The target was a bacterial DUF2480 family protein.

Target sequence: MKTIFLDDFLINGILKEKAFNEKVNKLNWDEFIDKRVLIKGCTNVPVPTWAYLIITARLSQKAKRIYFGEIKRPIEIYNREKSND

Starting minibinder sequence: MSVEKILKILKKVEDKDPEDPAEYAKALVKIAKKMGGDSEELNKLFKENPEIAIRIKKLILKLVKKAQ

Backbone model:
Amino acid sequence: MKTIFLDDFLINGILKEKAFNEKVNKLNWDEFIDKRVLIKGCTNVPVPTWAYLIITARLSQKAKRIYFGEIKRPIEIYNREKSND
Amino acid sequence: MSVEKILKILKKVEDKDPEDPAEYAKALVKIAKKMGGDSEELNKLFKENPEIAIRIKKLILKLVKKAQ
Repeated sequence: MKTIFLDDFLINGILKEKAFNEKVNKLNWDEFIDKRVLIKGCTNVPVPTWAYLIITARLSQKAKRIYFGEIKRPIEIYNREKSND
Repeated sequence: MSVEKILKILKKVEDKDPEDPAEYAKALVKIAKKMGGDSEELNKLFKENPEIAIRIKKLILKLVKKAQ
């Protein structure tokens, strides 16, 4: 299972929109094709709604399954085989 | 941008208030697909419709709470 660590997007403990979007645009999204991908939130700061939405939108075009939460307690949010759209 | 479609998705899941967290997750992914991955369009949407940002935040909280 692949993991996207939102902590890797922090700049001085903050998810800054511009820097976040630049990093998102530089990711190799093809590595997630047909994969199970966990979106792991930040340890010490709340994750803004826009960050979750951007990552989820990008993954939904590539990933087979998408999860929120922690590595040991993932919450499935998307399964391509169960999606009608 | 499909603000009307996002509003319909939000209203449907909010009115149903399902016990199954998968229904909240389905709504979230539908909304994310409608918004796309463009941060400028998303930021514009939230600035013009701050209530939508609040409702999506509540949706995510419901999803996580019901999945526990």

All structures, and every verdict on whether a mutation strengthened, weakened or maintained binding, were computed rather than measured.

The first candidate carried the binder mutation V29→S and was predicted to be very damaging. In the starting design, V29 on helix 2 rested against the target's strand residues I77 and Y78. With serine there, the binder could not be placed on the target with confidence. A small polar side chain was probably a poor substitute for valine against these largely nonpolar partners.

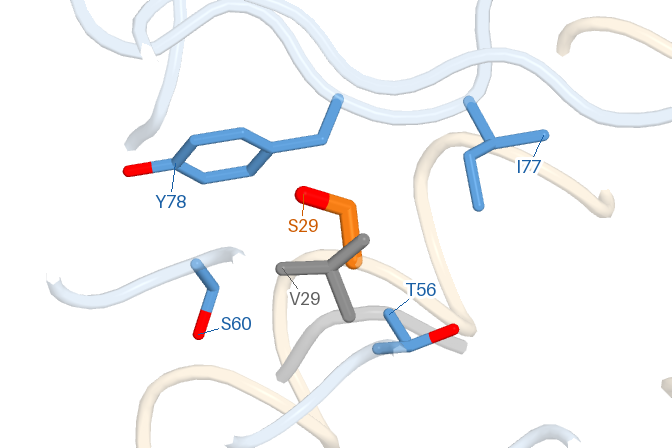
Binder mutation V29→S near target I77 and Y78, with the old side chain in gray, the new one in orange and target residues in blue. In every panel, a dashed line is a polar contact in that particular model; some don't hold up in repeat predictions, and the text doesn't count them.

Combining V29→I, F46→R, I56→A and I60→E was expected to hurt badly. No reliable complex emerged, so only the old contacts offered clues. Binder F46 on helix 3, with I56 and I60 on helix 4, had covered the target's helical patch of T49, W50, Y52 and L53. Adding charges while removing hydrophobic bulk plausibly spoiled that fit, although no single mutation could be blamed.

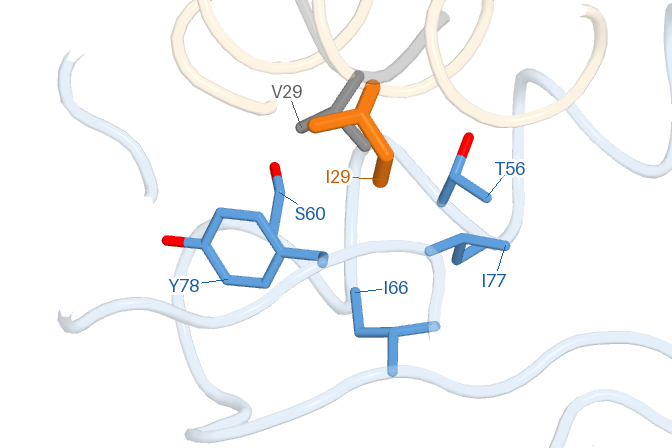
Binder mutation V29→I among target T56, S60, I77 and Y78.

Next came L42→I, F46→G, I60→V and L63→S, together predicted to diminish binding sharply. Binder residue 42 shifted from target W50 and L53 to I54, while glycine at 46 kept none of the phenylalanine's contacts. Valine at 60 still met target Y52, but serine at 63 lost target I77 and only grazed F68. New contacts elsewhere, including a salt bridge from binder K47 to target E17, apparently could not repay the lost nonpolar packing.

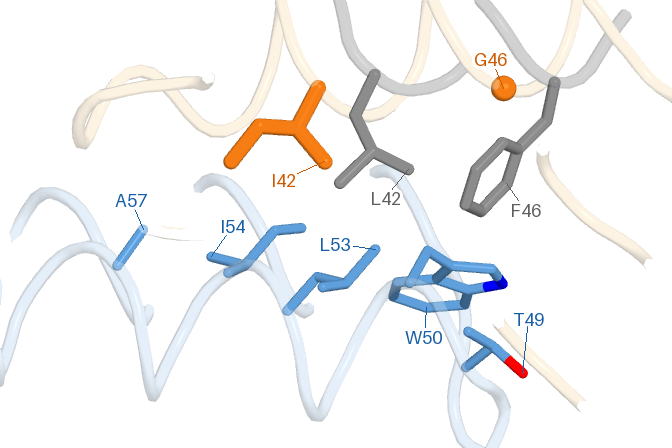
Binder mutations L42→I and F46→G beside target T49, W50, L53 and I54.

K57→P, in helix 4, was predicted to be highly damaging. The proline sat against target T49, which the lysine had only brushed, but binder F46 and I56 both lost their contact with that threonine. Proline lacks the backbone NH needed for a helical hydrogen bond, so it may have distorted the helix and unsettled its neighbours.

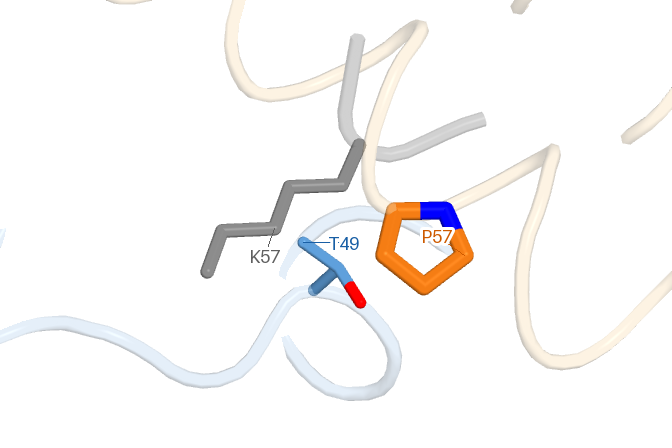
Binder mutation K57→P next to target T49.

L28→F, in helix 2, was predicted to boost binding. Leucine had reached only target F68, whereas phenylalanine also lay against Y52, L53, T56 and I77. The larger ring seemed to fill a hydrophobic space between the target's helix and strands, outweighing the loss of a backbone hydrogen bond from binder G37 to target R58. This candidate replaced the starting design as the running best.

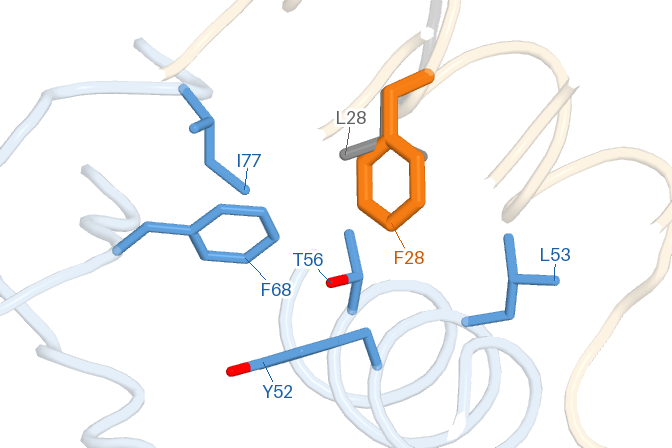
Binder mutation L28→F among target Y52, L53, T56, F68 and I77.

On that background, K5→E, F28→L, K33→R and K57→H were expected to hurt considerably. Returning to leucine shrank the reach of position 28 to target F68 alone, the likeliest cause given the preceding candidate. Arginine at 33 gained hydrogen bonds to target S60 without rescuing the design. Binder position 5 remained without a steady contact, and position 57 still only skimmed target T49.

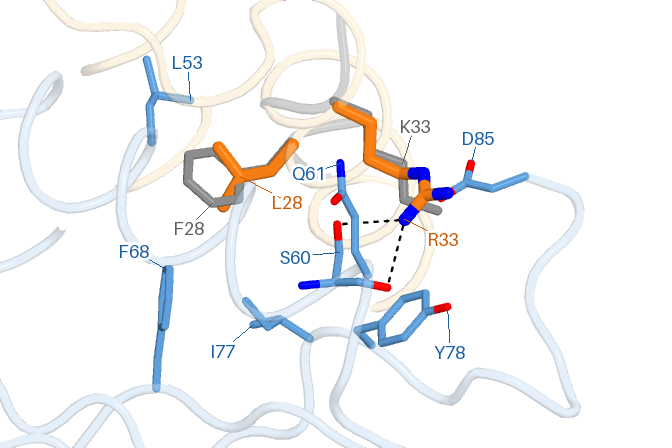
Binder mutations F28→L and K33→R with target L53, S60, F68 and I77.

A candidate with V29→N, S39→I, A53→I and V64→Y was predicted to diminish binding greatly. Asparagine at 29 kept target Y78 but lost I77. Isoleucine at 39 reached target W50 and I54 while giving up serine's hydrogen bond to N21. Tyrosine at 64 added target F68 to its contact with I75, and binder residue 53 stayed marginal. Polarity at 29 or bulk at 39 could have been responsible, but their effects were not separated.

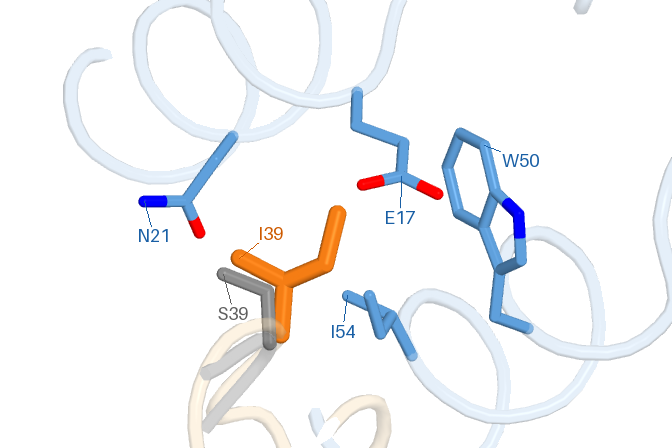
Binder mutation S39→I near target E17, N21, W50 and I54.

The set K33→E, G37→A, I60→R and L63→I was predicted to be tolerated, leaving the running best unchanged. Glutamate at 33 hydrogen-bonded to target S60, and alanine in the loop at 37 settled against target R58. Arginine at 60 retained target Y52 and added F68, perhaps because its long stem can lie along aromatic rings. Binder residues 63 and 28 both lost target I77, so gains and losses may have cancelled.

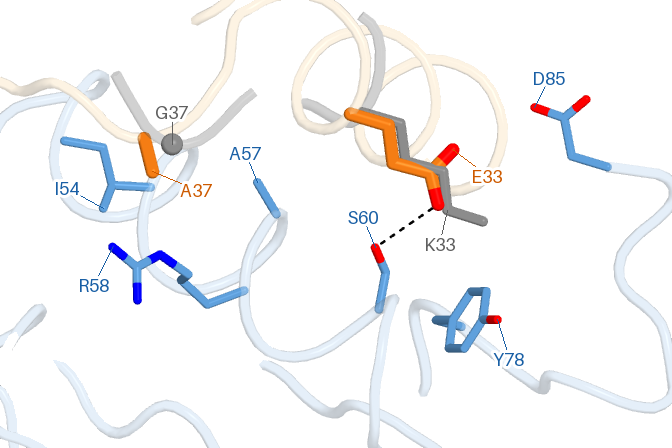
Binder mutations K33→E and G37→A near target R58, S60 and D85.

F28→R, K33→R, S39→P and L63→I were expected to be severely damaging together. The binder had no dependable placement from which to read new contacts. Arginine at 28 was a natural suspect, since it put a charge where phenylalanine had nestled among the target's hydrophobic side chains. Proline at 39 also replaced a serine that had hydrogen-bonded to target N21.

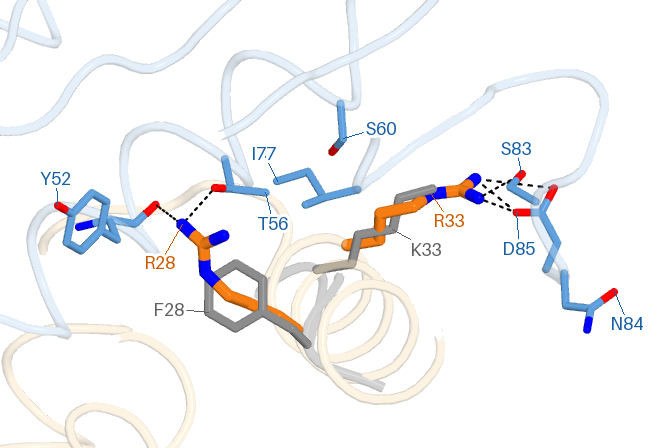
Binder mutations F28→R and K33→R with target Y52, T56, S60 and I77.

The single mutation A32→V was predicted to diminish binding steeply. On helix 2, alanine had fitted against target L53, T56 and A57, and valine kept only T56 and A57. Binder K33, F46 and V64 also lost their respective contacts with target S60, W50 and I75. Such scattered losses suggested that the branched side chain wedged apart surfaces that had room only for a methyl group.

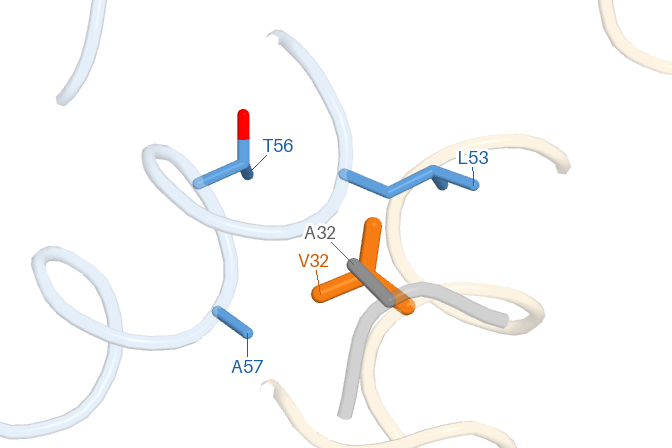
Binder mutation A32→V facing target L53, T56 and A57.

Together, M35→L, D38→T, S39→A and K66→A were expected to help. Leucine at 35 preserved the contact with target L53. Alanine at 39, on helix 3, lay against target E17 and W50 and hydrogen-bonded to N21 through its backbone, while neighbouring binder E40 gained a contact with E17 and a hydrogen bond to N21. The new residues at 38 and 66 made only glancing contacts. Better seating of helix 3 was a plausible explanation, though no mutation could take individual credit. All four joined F28 in the running best.

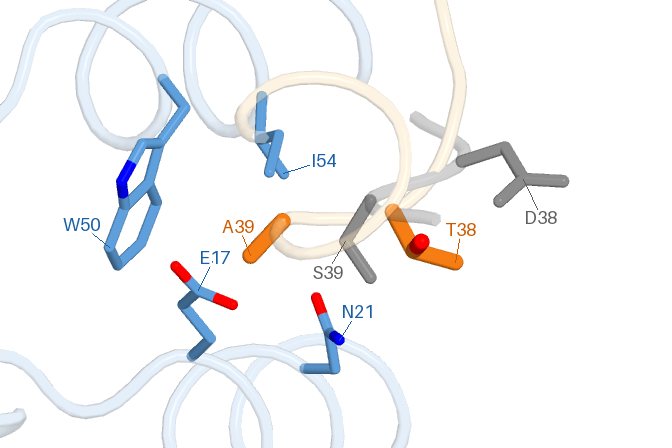
Binder mutations S39→A and D38→T beside target E17, N21, W50 and I54.

For L35→N, F46→H, I60→M and Q68→E, the prediction was greatly diminished binding. Asparagine at 35 scarcely reached target L53, and histidine at 46 lost L53 while keeping T49 and W50. Methionine at 60 added target F68, but the binder's terminal residue lost its backbone hydrogen bond to target R73. Placing more polar side chains around L53 probably contributed, by leaving that leucine less well covered.

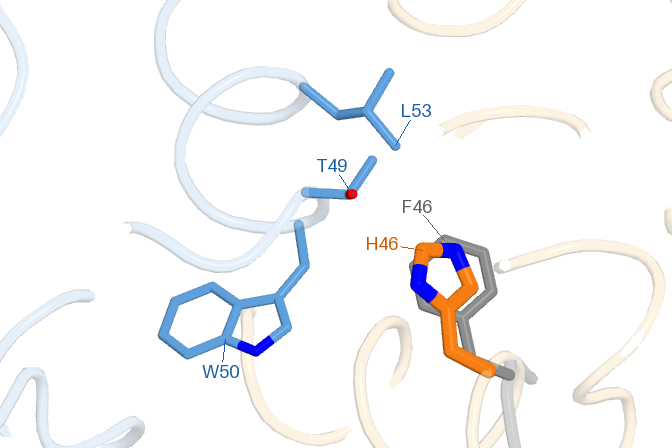
Binder mutation F46→H beside target T49, W50 and L53.

K33→R alone was predicted to be tolerated, and the running best kept its lysine. Both side chains leaned on target S60, with arginine adding hydrogen bonds to that residue, including its backbone. These brought no clear benefit, possibly because polar groups at the rim of an interface already bond well with water.

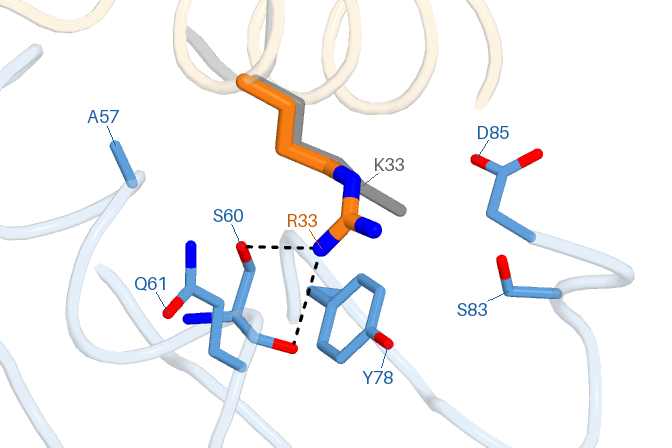
Binder mutation K33→R near target S60, Y78 and D85.

The candidate bearing A25→P, K30→R, I56→R and A67→L was expected to hurt binding severely. Its bound arrangement was too uncertain to interpret. Previously, binder A25 had touched target I77, binder K30 target D85, binder I56 target T49 and L53, and binder A67 target I75. A proline in helix 2 and a charge at the hydrophobic position 56 were both reasonable suspects.

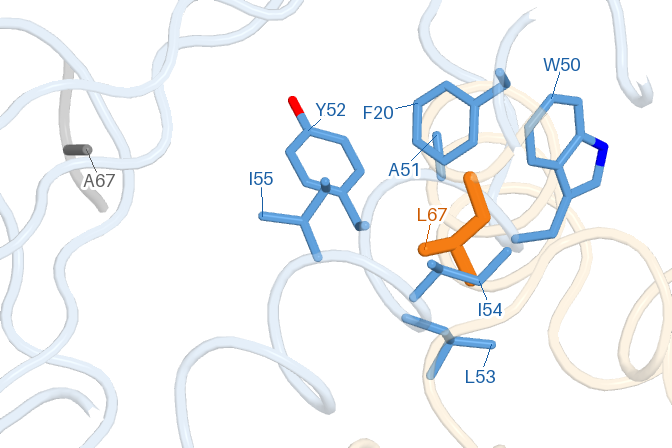
Binder mutation A67→L, with the candidate laid onto the earlier design's pose and target residues including W50, Y52 and L53 drawn.

V64→L, on helix 4, was predicted to be advantageous. Valine had hardly reached target Y52, whereas leucine packed against both Y52 and F68. Its extra length apparently closed a gap to these aromatic rings, which binder F28 also contacted. L64 was carried forward in the running best.

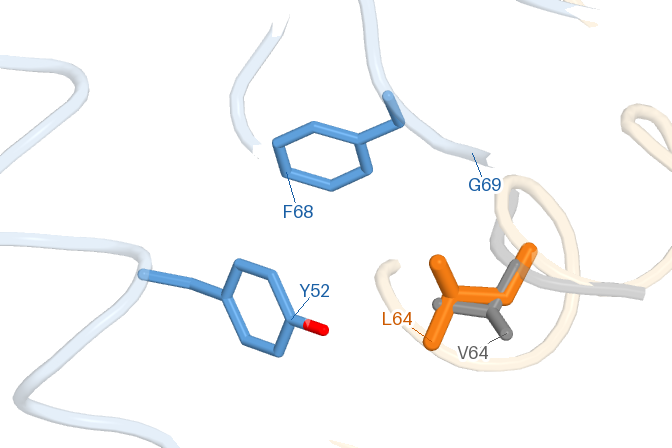
Binder mutation V64→L beside target Y52, F68 and G69.

A25→W, on helix 2, was predicted to be strongly damaging. Tryptophan retained alanine's contact with target I77 and added I75, but binder P21 lost I75 and binder F28 lost I77. The bulky ring seemed to win its place by displacing neighbours, showing why a new contact has to be weighed against the ones it disturbs.

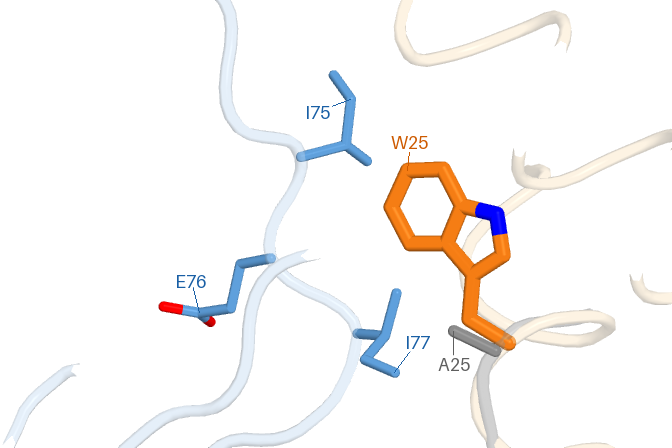
Binder mutation A25→W against target I75, E76 and I77.

K33→R was tried again, now alongside L64, and was expected to make little difference. Arginine stayed against target S60 and exchanged lysine's salt bridge with target D85 for a hydrogen bond to target Y78. Binder Q68 also lost its backbone hydrogen bond to target R73. These polar contacts appeared to be exchangeable at little cost, and the mutation was not kept.

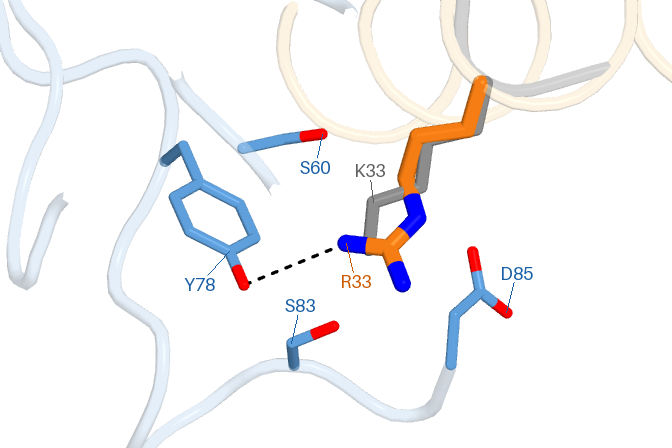
Binder mutation K33→R with target S60, Y78, S83 and D85.

With F46→Y, binding was predicted to diminish markedly. Phenylalanine had nestled against target T49, W50 and L53, while tyrosine made only a hydrogen bond to T49. Binder I56 lost target T49 as binder K57 gained it, and binder E40 lost target E17. Accommodating the hydroxyl probably pulled the ring from its nonpolar seat, a cost the hydrogen bond did not cover.

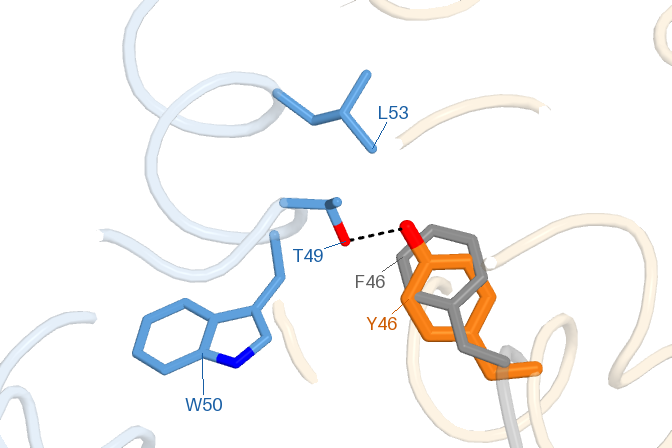
Binder mutation F46→Y next to target T49, W50 and L53.

The combination of F28→L, A39→I, E40→L and A66→T was expected to hurt substantially. Leucine at 28 again reached only target F68. Isoleucine at 39 touched more of the target but lost the backbone hydrogen bond to target N21, and leucine at 40 let go of both E17 and N21. Threonine at 66 gained packing with target I75, seemingly too little to offset the losses on helices 2 and 3.

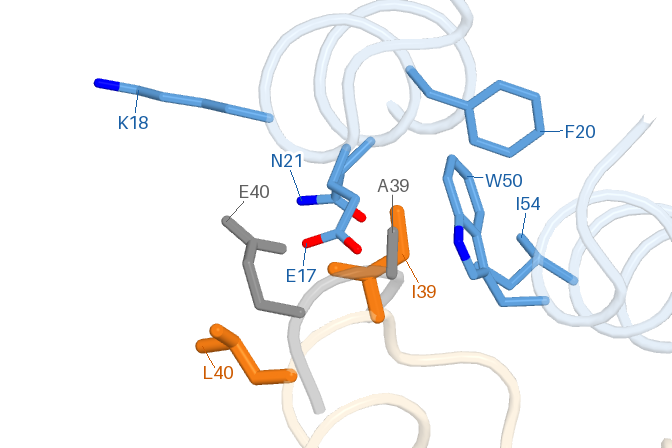
Binder mutations A39→I and E40→L near target E17, N21, W50 and I54.

The best design overall carried L28→F, M35→L, D38→T, S39→A, V64→L and K66→A. It had a confidently modelled interface and was predicted to bind far better than the starting design.

Final sequence: MSVEKILKILKKVEDKDPEDPAEYAKAFVKIAKKLGGTAEELNKLFKENPEIAIRIKKLILKLLKAAQ

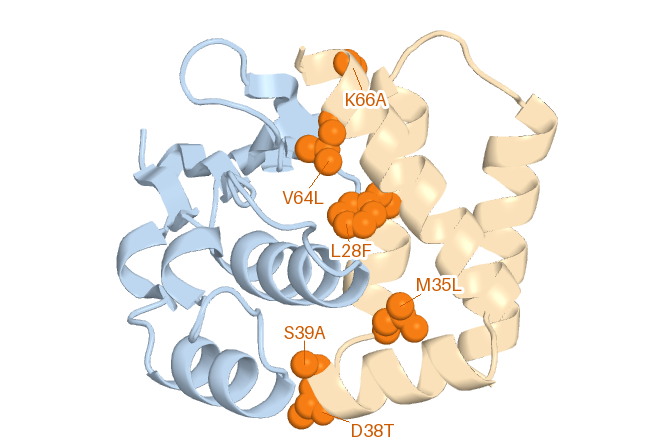
The whole final complex, with the target in pale blue, the binder in pale orange and side chains that differ from the start as orange spheres.

For this target, the predictions favored a closely fitted hydrophobic face spanning its helical residues T49, W50, Y52, L53 and T56 and its strand residues F68, I75 and I77. On the binder, phenylalanine at 28 bridged the two regions, phenylalanine at 46 covered the helical patch, and leucine at 64 reached the target's Y52 and F68. Binder V29, L35, L42, I56, I60 and L63 supplied the surrounding nonpolar packing, although among these only position 29 was tested alone. Alanine was favored at 25 and 32, where space appeared tight. Binder A39 and E40 met target E17 and N21 in an arrangement supported only by grouped mutations, while position 33 accepted either lysine or arginine.

The predictions argued against serine at binder position 29, a hydroxyl on the ring at 46, added bulk at 25 or 32, and proline at 57 within helix 4. Candidates with charges at 28, 46 or 56 also fared poorly, though always in company with other mutations. Overall, the predictions favored enlarging nonpolar side chains where a gap remained, and keeping existing packing rather than trading it for a hydrogen bond.